Scientist: The target is a BadF/BadG/BcrA/BcrD ATPase family protein from Nonomuraea, possibly just one domain of it: MRLVLGVDAGGTSSRAALFTVEGSLVRRGHAGGANPGALGLEAAAANLTTAVLEALDGISLSQVSGVVAGLAGNPALCAALTDRVFRDILPVRRERGRDVLPGISVST

The starting design is an 81-residue minibinder: MSEELREIADRLLERIAAEHGLSPNGKLLFVMDFDDDEGVPRVIFIFRFESDGREILVFARLTGDLSDVSNYVSFVSEIDE

Modelled complex:
């Protein structure tokens, strides 16, 4: 089963969905906003992590074949946010190794 | 998925394929429409395309007037095998 994680993180909410490459929803996640310019990097990362962990529900990032994420805010801060969550926080908490995560998008 | 969202997705697919230089052989994979807590309609369409033996995802977001597909924001990603 090949899985995709979709993420939409705005100023007031973070939404995540884990679904199959055939389009079947597996699980959703939701948390507060994750604009790092408005909240600061660590608060935004905490909210985004919460939404993503809820969608994953114990599924390892190594089982995810792709991530597509729309993030709100300054591009450099959104890149830092993505690294913080997907390279630093999630792998250390749940993984012995790290996935290569394709596709990081910044949106206004 | 509602018929309105399906029609919107069909119009978006054409624009997205053209914008990213992809064959118009893509299809709608998933719709994220379960959260509209900002008071403004917001829907995320995720499309799947095949190109050169690789699978490509396109994330497309519409906000506000969902019938006006010209205001989308989109991004491209590849799926790992």
């Amino acid at each position: 089963m090949r899985l995709v994680l979709g993420v939409d993180a705005g100023g007031t909410s973070s939404r995540a969905a884990l679904f199959t490459v055939e389009g079947s929803l597996v699980r959703r996640g939701h948390a507060g906003g994750a604009n790092p310019g408005a909240l600061g990097l660590e608060a935004a990362a905490a909210n985004l992590t919460t939404a993503v962990l809820e969608a994953l529900d114990g599924i390892s990032l190594s089982q995810v074949s792709g991530v597509v994420a729309g993030l709100a805010g300054n591009p450099a801060l959104c890149a830092a946010l993505t690294d913080r969550v997907f390279r630093d926080i999630l792998p250390v908490r749940r993984e012995r190794g790290r996935d290569v995560l394709p596709g990081i998008s910044v949106s206004t | 998925m509602s018929e309105e969202l399906r029609e919107i997705a069909d119009r978006l697919l054409e624009r997205i394929a053209a914008e990213h230089g992809l064959s118009p052989n893509g299809k709608l994979l998933f719709v994220m429409d379960f959260d509209d807590d900002e008071g403004v309609p917001r829907v995320i369409f995720i499309f799947r395309f095949e190109s050169d033996g690789r699978e490509i995802l396109v994330f497309a977001r519409l906000t506000g007037d969902l019938s006006d597909v010209s205001n989308y924001v989109s991004f491209v990603s590849e799926i790992d095998e």

Where do they meet?

Colleague: Four binder strands lie against a largely nonpolar target surface that includes V4, G6, A17, F19, V68 and G70. The target also presents charges at R2, D8, R15 and R28. All structures and changes in binding here are predictions, not measurements.

Scientist: The baseline is our best design so far, initially the starting one. What does the binder substitution M32E do?

Colleague: Predicted affinity decreases. On the binder's first strand, M32 rests against target G6, R15, A16 and A17. Glutamate trades that for salt bridges to target R15 and R28, which apparently fail to repay the lost nonpolar contact.

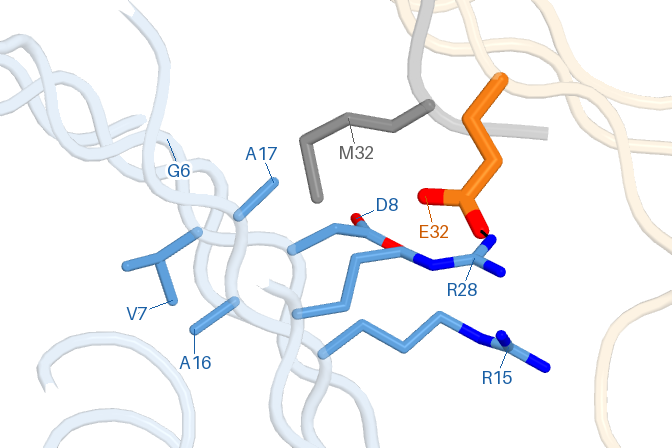
M32E near target G6, R15, A17 and R28, with the old side chain gray, the new one orange and target residues blue. Throughout, dashed lines are the polar contacts of just the one model drawn; the text follows the consensus of the predictions, so the two can differ.

Scientist: What about F59Y, on the third strand?

Colleague: It is predicted to be neutral. Either ring lies against target V68 and G70, and the added hydroxyl finds no partner on the target. We keep F59.

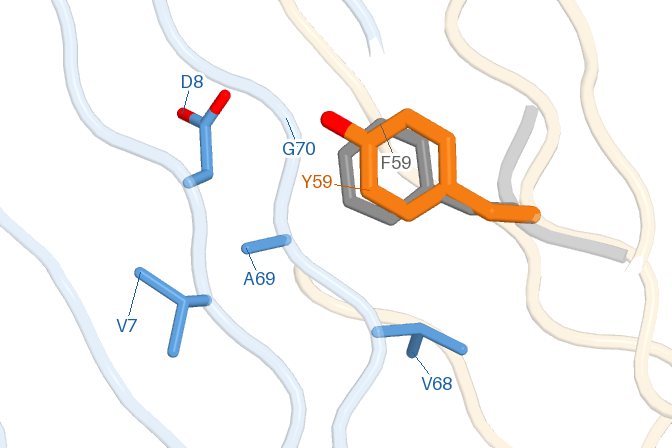
F59Y beside target V68 and G70.

Scientist: And L29M, F30W and F75L together?

Colleague: That design ranks far lower. On the first strand, M29 keeps leucine's contacts with target F19, V21 and G23 but loses E22, while W30 gives up target A17 and reaches R28. On the fourth, L75 adds target V106 to S105 and S107. No single substitution can be blamed.

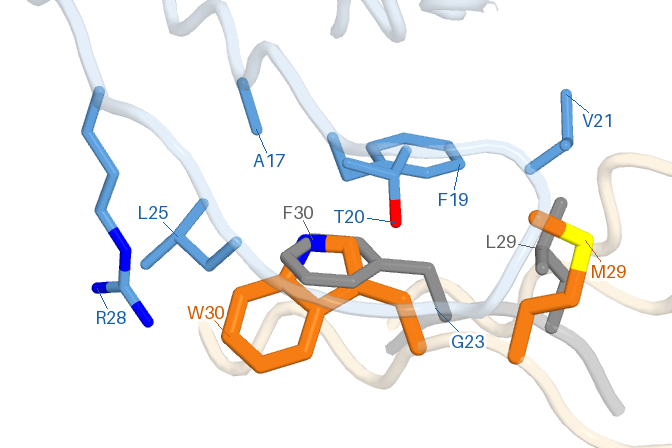
L29M and F30W near target A17, F19, V21, L25 and R28.

Scientist: How does M32A fare?

Colleague: Predicted affinity falls sharply, and the binder can no longer be placed reliably. Alanine is probably too short to cover the patch around target G6, R15 and A17 as methionine does.

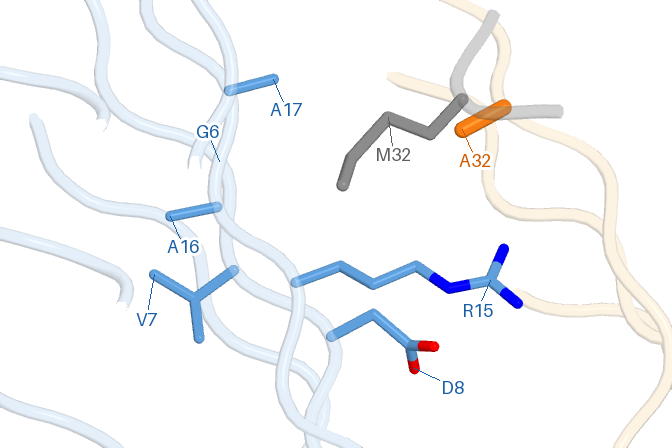
M32A with target G6, R15, A16 and A17.

Scientist: What happens with R42H, on the second strand?

Colleague: It is predicted to be strongly deleterious, and the binding arrangement becomes uncertain. Binder R42 forms a salt bridge with target D8 and a hydrogen bond with S13, despite the nearby positive charge of R15. Histidine is shorter and mostly uncharged, so it presumably cannot replace that pairing with D8.

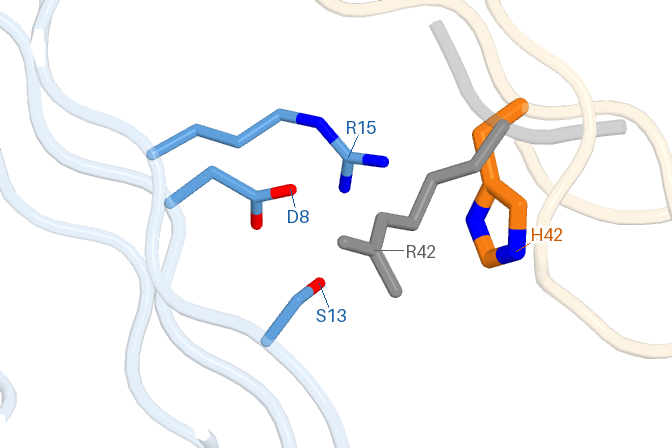
R42H with target D8, S13 and R15.

Scientist: Suppose we combine L29H, I44V and V73Y.

Colleague: That is expected to hurt a great deal. H29 hydrogen-bonds to the target's V21 backbone but loses F19. V44, on the second strand, still touches target D8. On the fourth, Y73 turns a marginal contact with target S107 into hydrogen bonds to S107 and the T108 backbone. Meanwhile binder R48 and D80 lose their bonds to the target backbone at V21 and S65, so the gains come with losses that we cannot assign to one substitution.

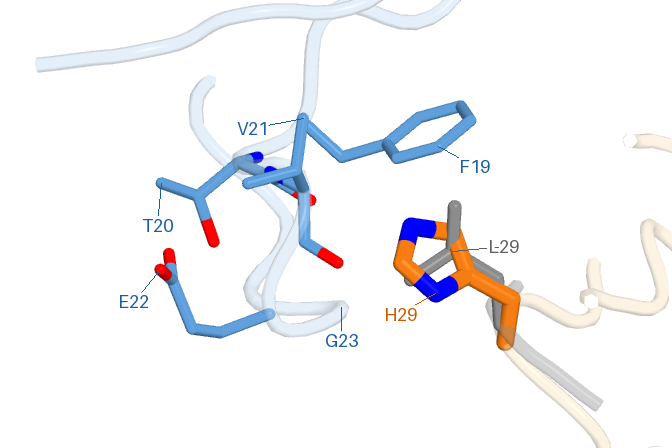
L29H beside target F19, V21, E22 and G23.

Scientist: What about E55D, on the third strand?

Colleague: Predicted affinity is essentially unchanged. The shorter acid still makes the salt bridge to target R2, suggesting that either length serves. The baseline keeps E55.

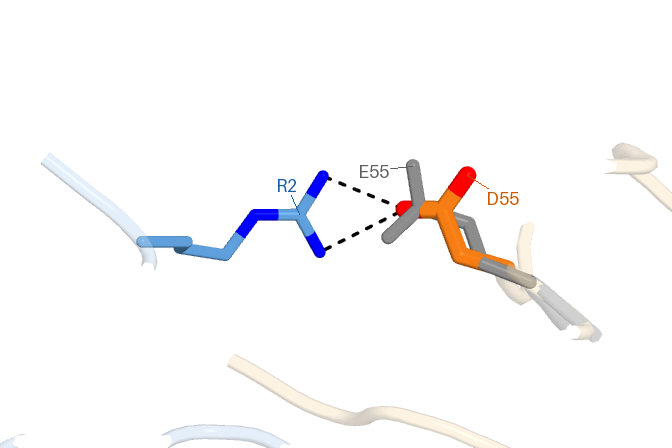
E55D with target R2.

Scientist: And R61W, further along that strand?

Colleague: The design ranks far lower, with no dependable placement of the binder. R61 forms a salt bridge with target D8 and a hydrogen bond with S107. A bulky, uncharged ring plausibly suits that polar spot poorly.

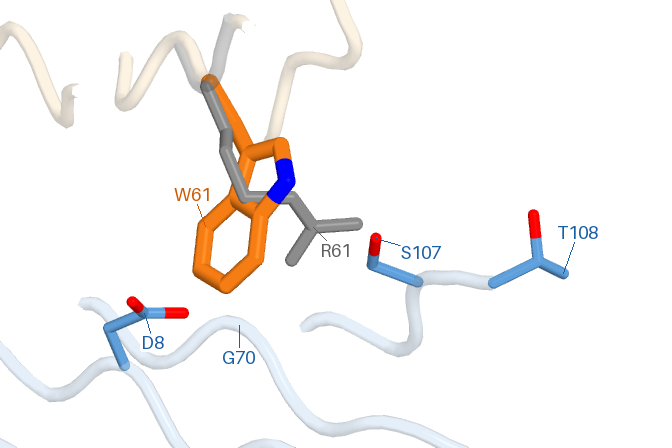
R61W, with the variant laid onto the earlier design's pose, near target D8, G70 and S107.

Scientist: How about R61Y?

Colleague: It is predicted to be deleterious. Tyrosine hydrogen-bonds to target D8 and touches V68 and G70, but the binder shifts, and its L29 loses target F19, V21 and E22. Both aromatic results suggest that a flexible, positive side chain fits here better.

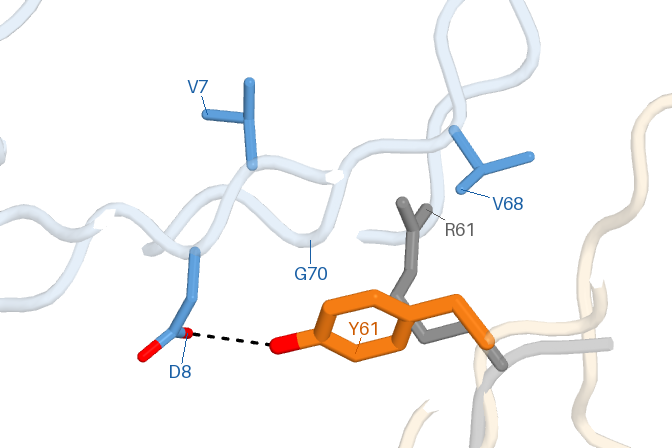
R61Y, with the old binder laid onto the new pose, near target D8, V68 and G70.

Scientist: What does F59Q do?

Colleague: Predicted affinity increases. Where phenylalanine only rests against target V68 and G70, glutamine keeps touching V68 and hydrogen-bonds to the backbone of V7 and V68. Its amide seems to satisfy backbone groups that neither ring engages. Binder M32 loses target G6, R15 and A16, but this design becomes the baseline.

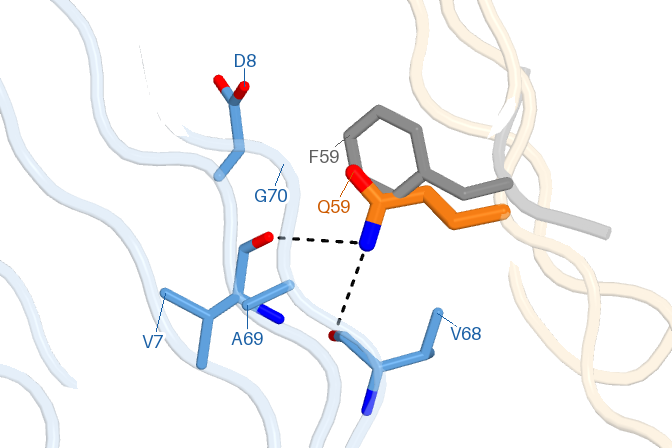
F59Q among target V7, V68 and G70.

Scientist: With Q59 in place, what about I46Y on the second strand?

Colleague: It is expected to help, and we carry it forward. Isoleucine touches target F19 and V68, and tyrosine extends that to G6. Glycine has no side chain, so it probably leaves room for a ring to fill. Binder R61 also regains its salt bridge to target D8, which comes and goes between designs, while Q59 loses its bond to the target's V68 backbone.

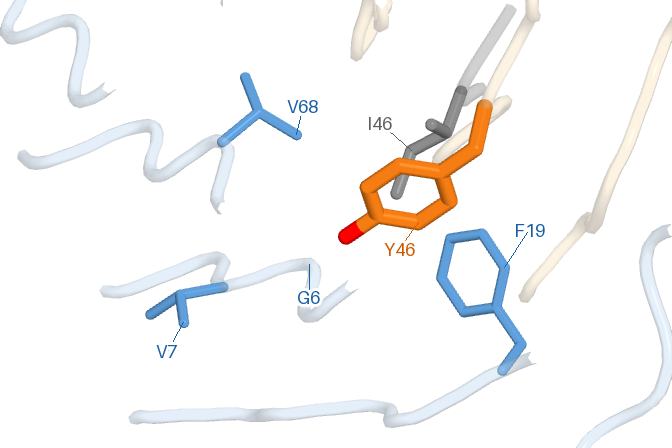
I46Y against target G6, F19 and V68.

Scientist: What if L29A, D37E and Y46F come together?

Colleague: Predicted affinity drops steeply. A29 retains only target F19, losing V21, E22 and G23. In a binder loop, E37 still touches target T12 but lacks aspartate's hydrogen bond to it. F46 keeps tyrosine's contacts. The lost coverage at position 29 is a plausible cause, though it isn't isolated.

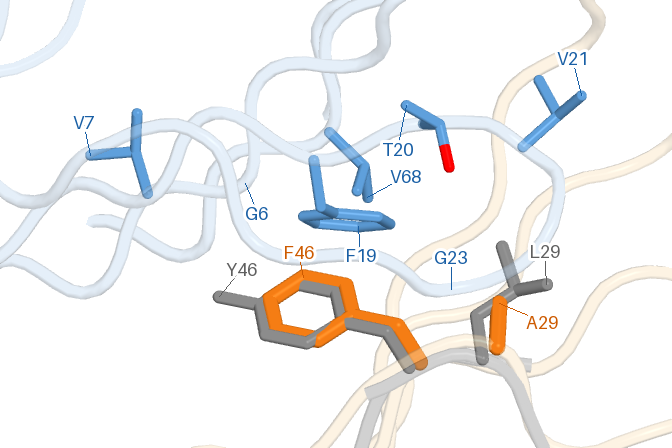
Y46F and L29A near target G6, F19, V21, G23 and V68.

Scientist: And I44R, Q59A and I79M?

Colleague: Together they are predicted to be highly deleterious. R44 gains a salt bridge to target D8 while binder R61 loses its own. A59 gives up the hydrogen bonds that glutamine now makes to the target backbone at V7 and G70, and only grazes V68. In the binder's end loop, M79 keeps isoleucine's contacts with target V4, V21 and S65. Losing the amide or crowding D8 with arginines could each contribute.

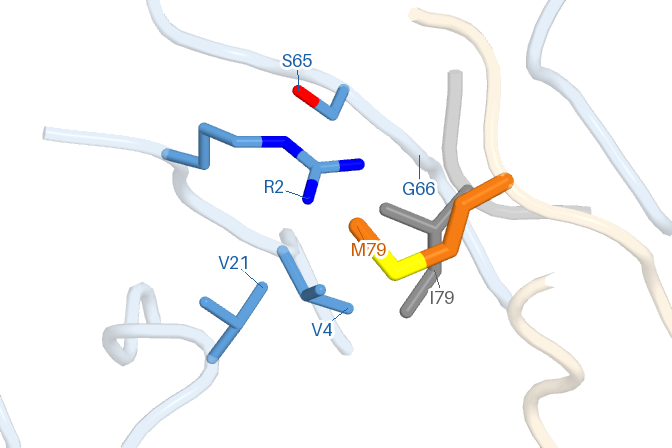
I79M beside target V4, V21 and S65.

Scientist: What does M32E do on the present baseline?

Colleague: Here it is predicted to be neutral. M32 now only brushes target R15 and A17, and glutamate forms a salt bridge to R28. There is probably less nonpolar contact to lose than in the starting design, so the same substitution costs less. M32 stays.

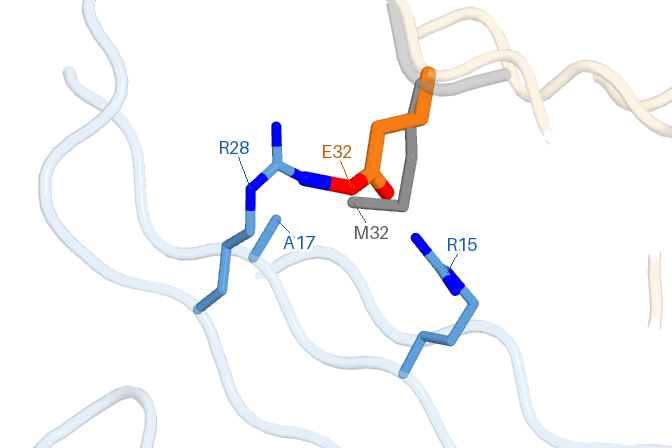
M32E with target R15, A17 and R28.

Scientist: How does I79Y compare?

Colleague: It ranks lower. Tyrosine keeps target V4 and S65 but swaps V21 for G66, and binder R48 and Q59 lose their bonds to the target backbone at V21 and G70. The ring may fit this corner less snugly than isoleucine.

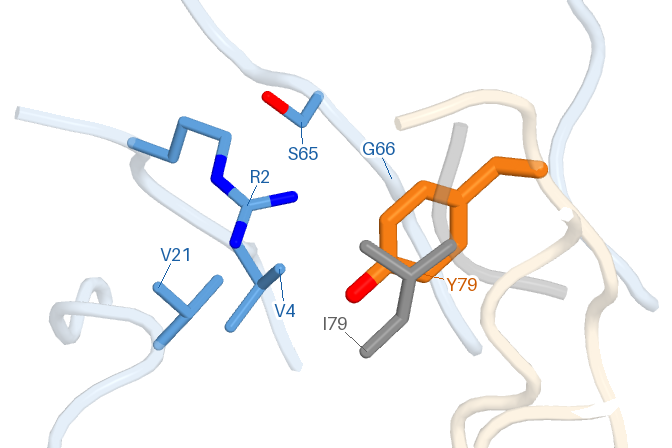
I79Y near target V4, V21, S65 and G66.

Scientist: What about F30L, T63V and F75W together?

Colleague: Predicted affinity increases, making this the baseline. L30 keeps target F19 and L25 but releases A17, which binder M32 now contacts. Position 63, on the third strand, has no lasting target contact with either residue. W75 covers target G70, S105, V106 and S107 as phenylalanine does, and adds A69. The broader ring may help, but the credit belongs to the combination.

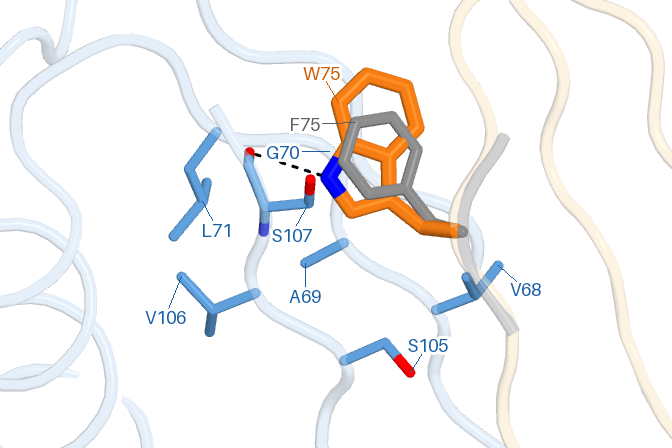
F75W against target A69, G70, S105, V106 and S107.

Scientist: Which design is best overall?

Colleague: The one carrying F30L, I46Y, Q59 in place of F59, T63V and F75W. It ranks far higher than the start, with a confidently predicted interface: MSEELREIADRLLERIAAEHGLSPNGKLLLVMDFDDDEGVPRVIFYFRFESDGREILVQARLVGDLSDVSNYVSWVSEIDE

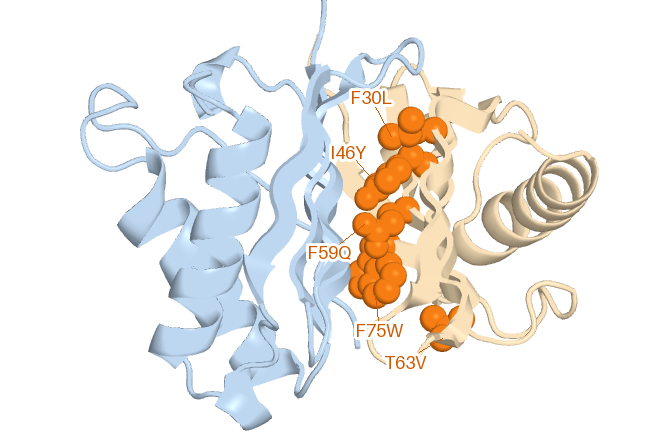
The whole final complex, with the target pale blue, the binder pale orange and side chains that differ from the start as orange spheres.

Scientist: So what does this target want from a binder?

Colleague: The predictions favor nonpolar coverage with well-placed polar partners. Binder Y46 covers target G6, F19 and V68, while Q59 reaches the target backbone at V7. Binder R42 and R61 pair with target D8, and either acid at binder position 55 pairs with target R2. Around target F19 and V21, they favor aliphatic side chains such as binder L29 and I79. Binder L30 and W75 suit the site too, though they are supported only in combination.

They disfavor histidine at binder position 42, aromatic rings at 61, tyrosine at 79 and alanine at 32, each judged on its own baseline. A new salt bridge or hydrogen bond is not enough to raise predicted affinity when it displaces useful contacts.